Designing a minibinder against a hemerythrin-like protein

The target is a hemerythrin-like domain-containing protein from Rhodospirillales.

Target sequence: MQDGQAEMDGEHRIQVGLIAALERALEAGASADEVRALVEQLLDFTDVHFMSEMVLMRFAAYPDIGGHETEHDRLMEQLRRIQAGFDLGDSDVMMAESQVLRHLLVEHIRTHDLLFSQFMSTQAAPA

Starting minibinder: MRRRRSRRRRRYERQLDRLERRLEELIEEARQGDPDEADPLYEFMLAILRALIPRAERIIDSGDGEDAREIYKRLRQIYEKLFRMWREYNDDD

Folding the sequences together gives this model.
Amino acid sequence: MQDGQAEMDGEHRIQVGLIAALERALEAGASADEVRALVEQLLDFTDVHFMSEMVLMRFAAYPDIGGHETEHDRLMEQLRRIQAGFDLGDSDVMMAESQVLRHLLVEHIRTHDLLFSQFMSTQAAPA
Amino acid sequence: MRRRRSRRRRRYERQLDRLERRLEELIEEARQGDPDEADPLYEFMLAILRALIPRAERIIDSGDGEDAREIYKRLRQIYEKLFRMWREYNDDD
């Protein structure tokens, strides 16, 4: 049994865990420095995760790279909204936008990443 | 087997170059930063590489072996560097 799916689930668990850590920090009234560090980690994690997906999609010649990039842009816009909330010192906005991000990320995983995984399982050797 | 076109290789090579550069930046930031804040970042970077390496192997097995072997080697080298840095962070001596 191949475990490539289990490895990807590990990455997604870390993404969700960072969102949850940000939400817990906001509820606990954590310092601006702690909140900033969590936002920066979330941005860095998401940036590298999307870059790694793009590497694989380009290498495999995945036909719907454009649809995946559109979903990535949508998720990055949510991160910018969280950052904007931080810049304003508005923890209620940050909490609301974090909850939207979590929902969109789960939907992205369930739909777009699954389609890519199915494409990879159908690839044949070059003639 | 006839392989083509520098155009296709150039696109994924650019993406791989971006990923390698970004990981090297994050490794350097983790090395210079607070060790207590670095550990989740190391774990994340290791998880990314653990997911990519088997996918590169699967692509090698499906036929475009030379490019996939180069990608695999570059990913393994980054993984080993990051794992050494992470192990040094967790050294209990």

All structures and binding effects described here are computed, not measured.

F44→Y/I59→A/G63→F is predicted to bind worse than the starting design. Binder F44 originally lies against target I14, F45 and V48, I59 rests on target F59, and G63 sits in a loop with no lasting contact. The mutant cannot be placed reliably on the target, and the three substitutions cannot be judged separately.

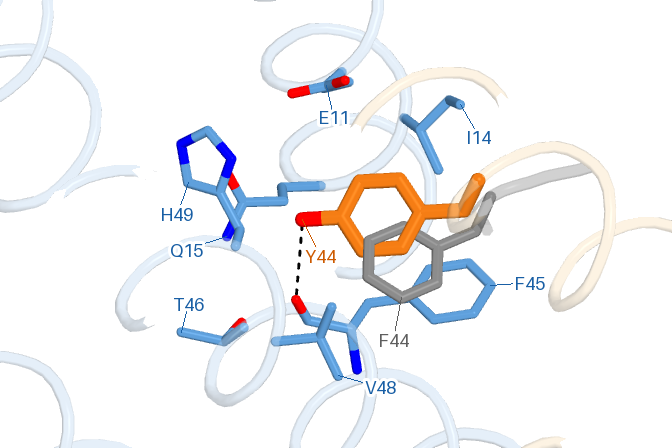
F44→Y near target I14, F45 and V48, with the old side chain gray, the new one orange and target residues blue. Here and below, any dashes link polar atoms that lie close in one sampled model; some don't hold up in repeat predictions, and the text doesn't count them.

With L19→S, the modelled interaction gets weaker. The leucine, in the binder's first helix, sits against target S52. The mutant's position is uncertain, but a small polar serine probably leaves that space poorly filled.

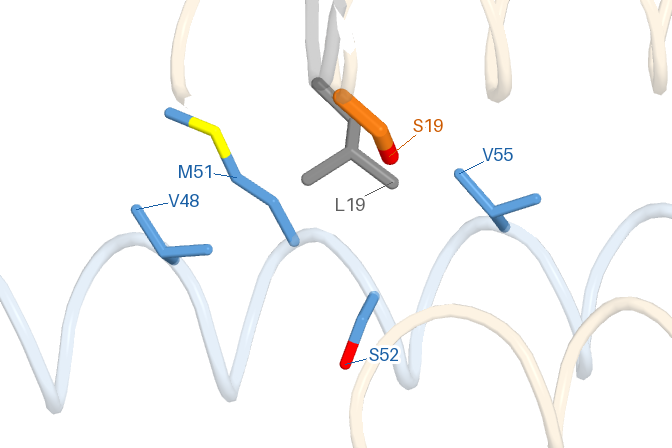
L19→S overlaid on the parent's pose, near target M51, S52 and V55.

R55→K makes no appreciable difference to predicted binding and is not kept. Both side chains are long and positively charged, and both reach from the second helix to target L56.

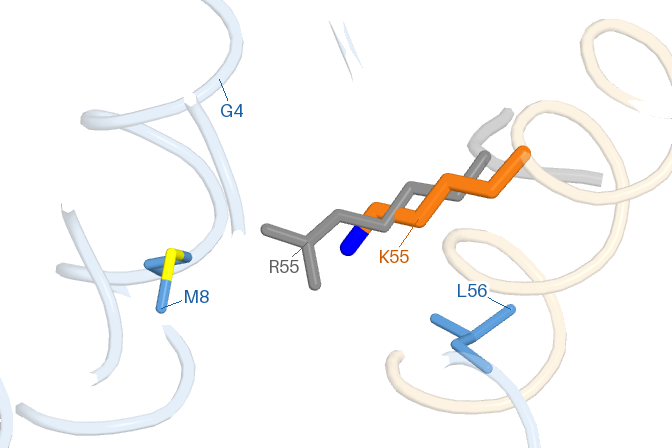
R55→K beside target G4, M8 and L56.

R9→Q/L16→F/A51→N is a far better predicted binder and becomes the parent. Binder position 9 has no stable contact before or after, and position 16 only grazes target V55. N51 keeps alanine's light contacts with target E7, M8 and E11 and also brushes G4 and L56, while binder R11 settles against target R58. These modest shifts do not explain so large a gain or single out a substitution.

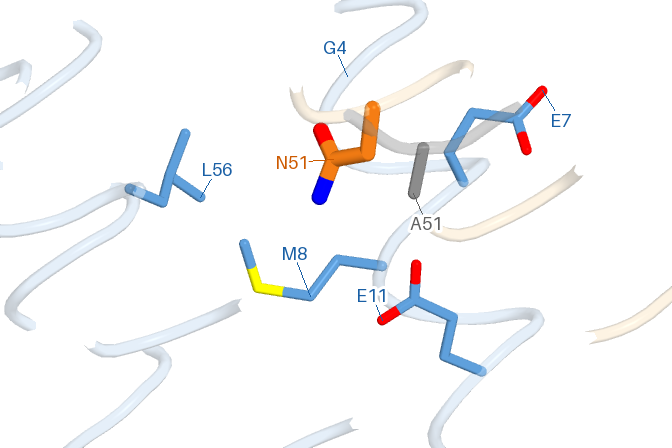
A51→N among target G4, E7, M8, E11 and L56.

R11→I/R18→Y/L26→Q strongly underperforms in silico. In the parent, these first-helix residues respectively lean on target R58, skim M51 and rest against D44. No dependable binding arrangement emerges for the mutant, so the cause is unresolved.

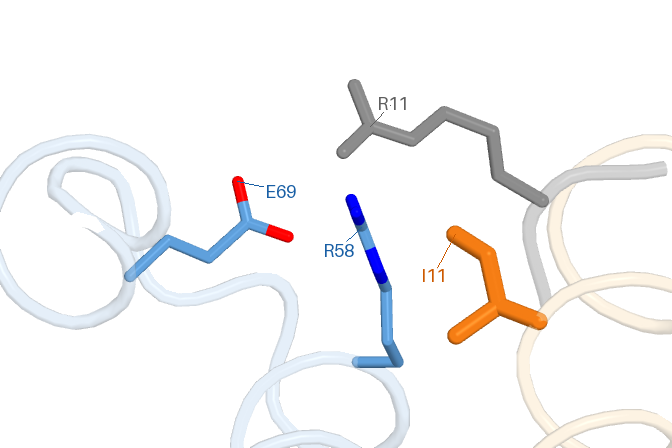
R11→I superimposed on the parent's pose, near target R58 and E69.

For R11→G, the predicted effect is neutral, and the parent stays. Glycine gives up most of the contact with target R58 but also removes a positive charge from beside it. The two effects may cancel.

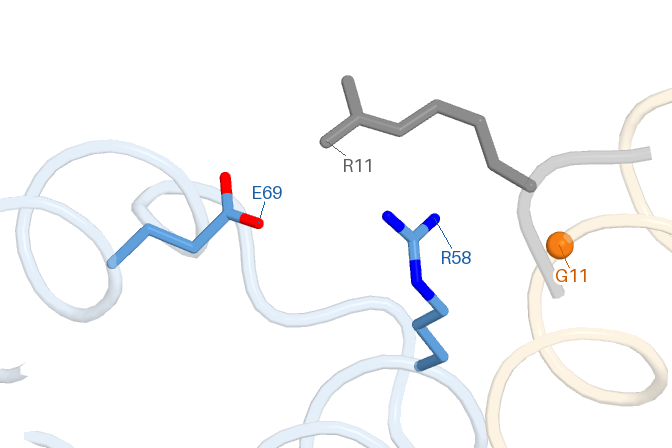
R11→G with target R58 and E69.

R55→I is a poorer predicted binder. Isoleucine meets target L56 and F59 just as arginine does, so the contacts offer no explanation. Since lysine was tolerated, length or positive charge may matter here.

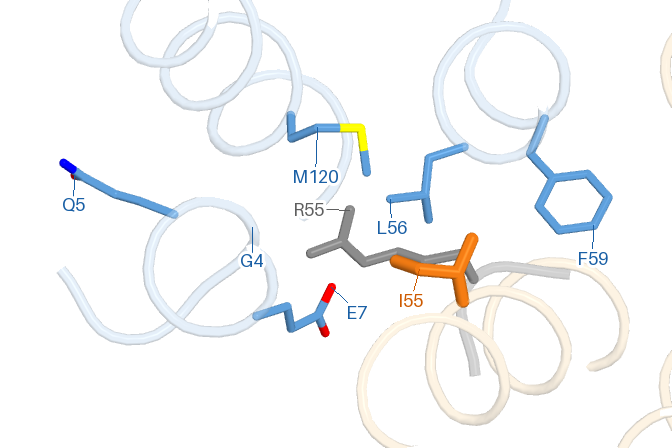
R55→I near target E7, L56, F59 and M120.

The modelled interaction gets much weaker with R18→E/L19→Y/L52→Y. Binder R18 is peripheral, but L19 covers target M51, S52 and V55, and L52 covers V55, L56 and F59. Tyrosines might crowd this largely nonpolar patch, though the mutant has no trustworthy placement and the charge reversal could also contribute.

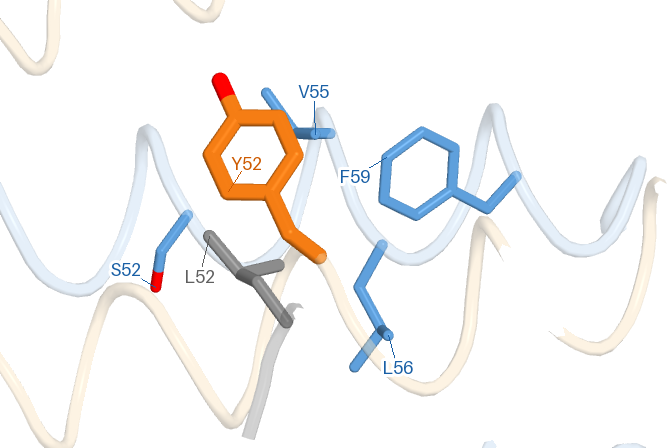
L52→Y overlaid on the parent's pose, near target S52, V55, L56 and F59.

R22→Y is predicted to bind much worse. The arginine forms salt bridges with target D44 and D47 while lying along M51. Tyrosine cannot supply that charge, and the binder no longer docks convincingly, suggesting that the acidic pair is an important anchor.

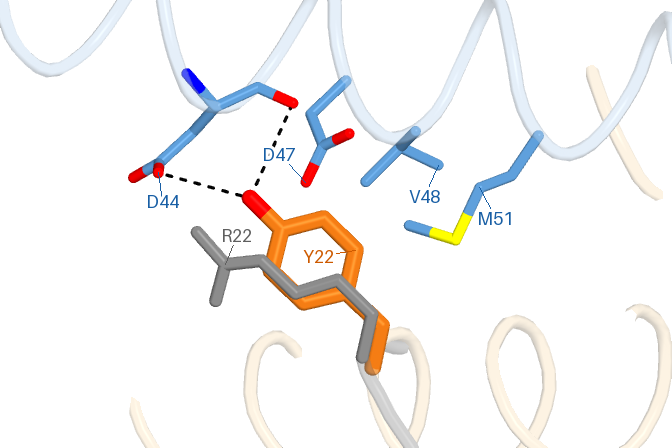
R22→Y with target D44, D47, V48 and M51.

Y12→Q/Q15→N/L23→R has a strongly negative predicted effect. Binder Y12 and Q15 both contact target R58, with Y12 also hydrogen-bonding to its backbone, and L23 just reaches target V48. Smaller side chains at R58 or a charge beside the valine could be responsible, but the mutant's placement is too uncertain to tell.

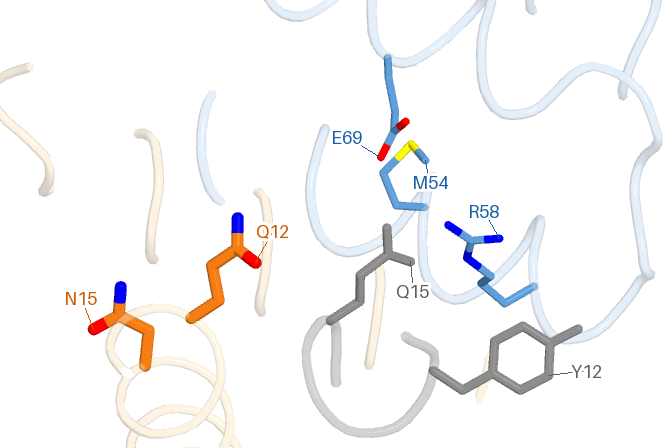
Q15→N and Y12→Q superimposed on the parent's pose, near target M54, R58 and E69.

R22→K/P40→Y/I48→K falls far behind the parent in silico, with no well-defined complex. Binder R22 holds the target's aspartates, P40 grazes target F45, and I48 sits against target E11 and V48. Burying lysine by that valine could be costly, as could losing arginine's broad hydrogen-bonding group, but neither change is isolated.

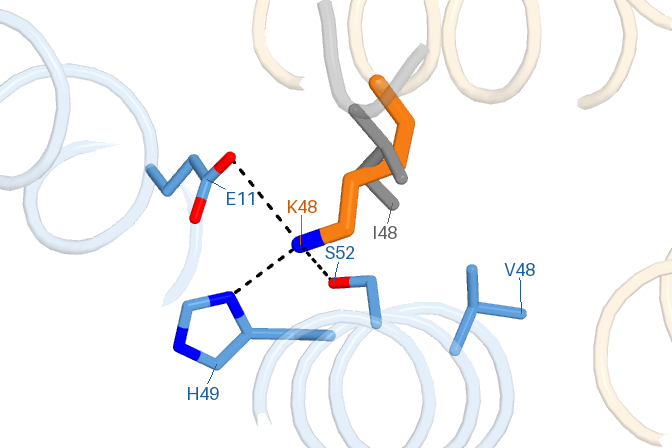
I48→K near target E11, V48, H49 and S52.

F44→N is predicted to bind much better and is carried forward. The phenylalanine contacts target E11, I14 and F45, whereas asparagine retains only F45, and the binder shifts. Binder Q15 gains target V55 and L23 closes on V48, while L19 leaves target S52 and L41 leaves F45. Binder E29 escapes the like charge of target D44, although E37 approaches target D33. Perhaps the bulky ring was preventing the helices from seating well.

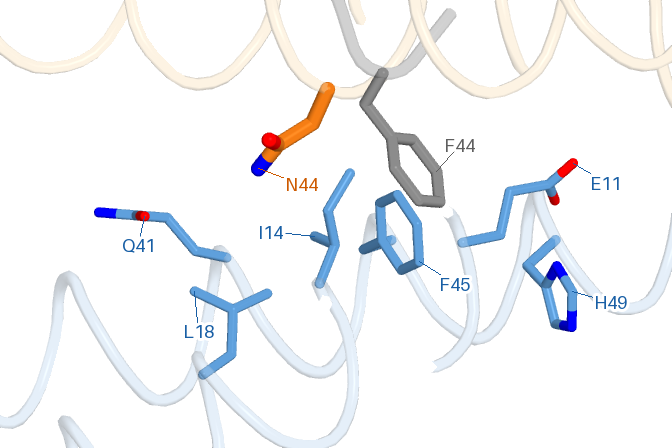
F44→N near target E11, I14, F45 and H49.

With R11→G/Y12→L/R55→K, the modelled interaction gets stronger, and this mutant becomes the parent. G11 removes the like charge near target R58, L12 preserves tyrosine's contacts with R58 and F59, and K55 keeps target L56 while forming a salt bridge to E7. Binder R58 and N51 lose their contacts with E7, but binder I59 gains target A60 and I60 gains F59. R11→G and R55→K were each neutral in earlier parents, so the gain may come from Y12→L, the combination or the shifted pose.

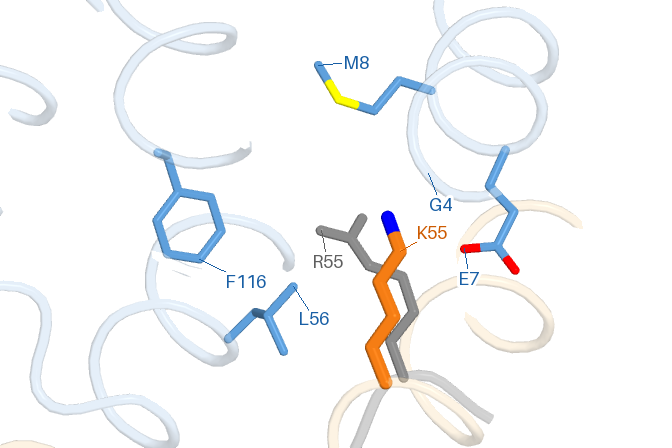
R55→K with target E7, M8 and L56.

F16→L/E37→R/M45→F underperforms in silico. L16 meets target V55 more fully, and R37 trades a salt bridge with target R36 for one with E40, previously a like-charged neighbor. The new ring at binder position 45 keeps target V48 but loses methionine's contact with target F45. Binder L19 also loses V55, and R22 its bridge to D44. These losses may outweigh the gains, which include binder L12 reaching V55 and N51 reaching E7.

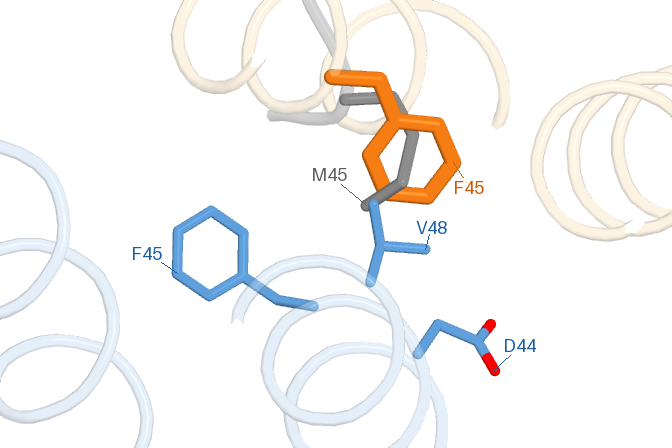
M45→F beside target D44, F45 and V48.

R8→L/Q15→D/A68→L is predicted to bind about as well as the parent and is set aside. L8 still touches target A61, and L68, in the third helix, still touches F59. D15 gains a salt bridge to target R58 but loses glutamine's contact with V55, possibly an even trade.

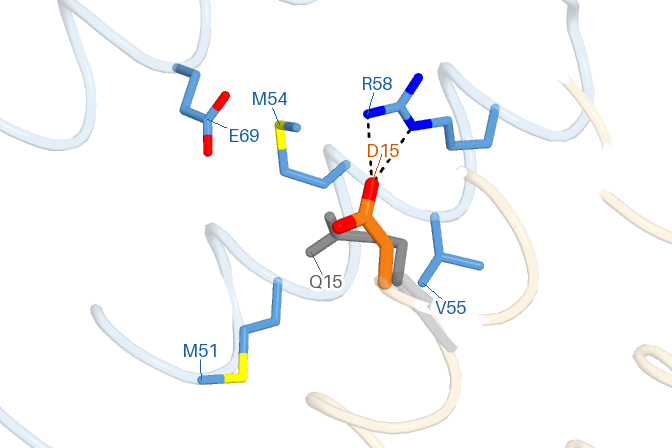
Q15→D near target M54, V55 and R58.

Predicted binding is essentially unchanged by G11→Q/R18→L/I59→M, so the parent stands. Q11 adds a hydrogen bond to target R58 without evident benefit. L18 remains marginal to target M51, and M59 covers target F59, A60 and M120 as isoleucine does.

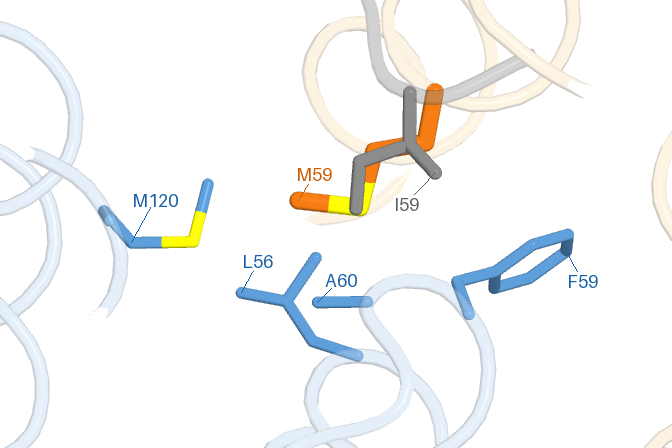
I59→M with target L56, F59, A60 and M120.

R8→L/Q15→D/E37→R performs on a par with the parent in silico and is not adopted. D15 again pairs with target R58 while losing V55, and R37 again switches from target R36 to E40. L8 loses steady contact with target A61, while binder N51 reaches E7. Together, these exchanges bring no clear advantage.

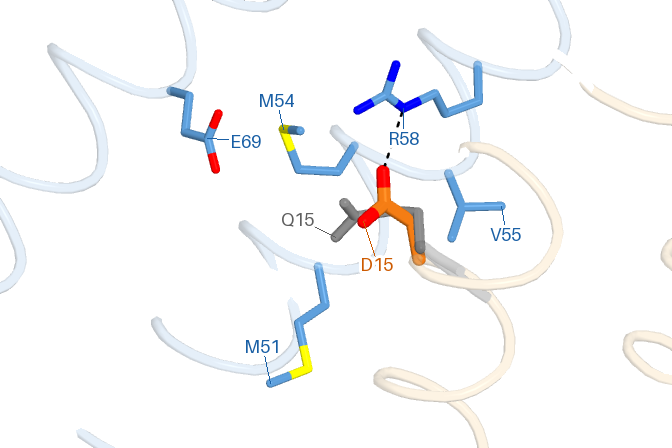
Q15→D alongside target M51, M54, V55 and R58.

The best design carries R9→Q/R11→G/Y12→L/L16→F/F44→N/A51→N/R55→K. It is a far better predicted binder than the starting design, with a confidently modelled interface.

Final minibinder: MRRRRSRRQRGLERQFDRLERRLEELIEEARQGDPDEADPLYENMLAILRNLIPKAERIIDSGDGEDAREIYKRLRQIYEKLFRMWREYNDDD

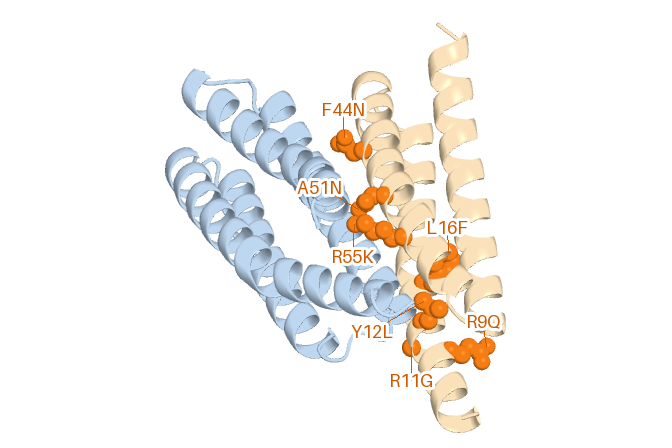
The final complex, with the target pale blue, the binder pale orange and side chains that differ from the start as orange spheres.

The predictions favor a nonpolar binder face with well-placed charges at its edges. The clearest single-substitution evidence supports arginine at binder position 22, facing target D44 and D47; leucine at 19, over target M51 and V55; a small polar asparagine at 44, beside target F45; and lysine or arginine at 55, near target L56 and E7.

The remaining preferences rest on modelled contacts and combined substitutions. Binder L23, M45 and I48 cover target V48, L52 covers V55 and L56, and L12, A56, I59, I60, A68 and I71 surround target F59. Polar N51 hydrogen-bonds to target E11, and Q15 spans M54, V55 and R58.

The predictions disfavor tyrosine at binder position 22, serine at 19, isoleucine at 55 and phenylalanine at 44. More tentatively, they argue against new aromatic bulk at 19, 45 and 52, and charges at 23 and 48. Mutants adding a salt bridge or hydrogen bond to target R58 show no net predicted gain.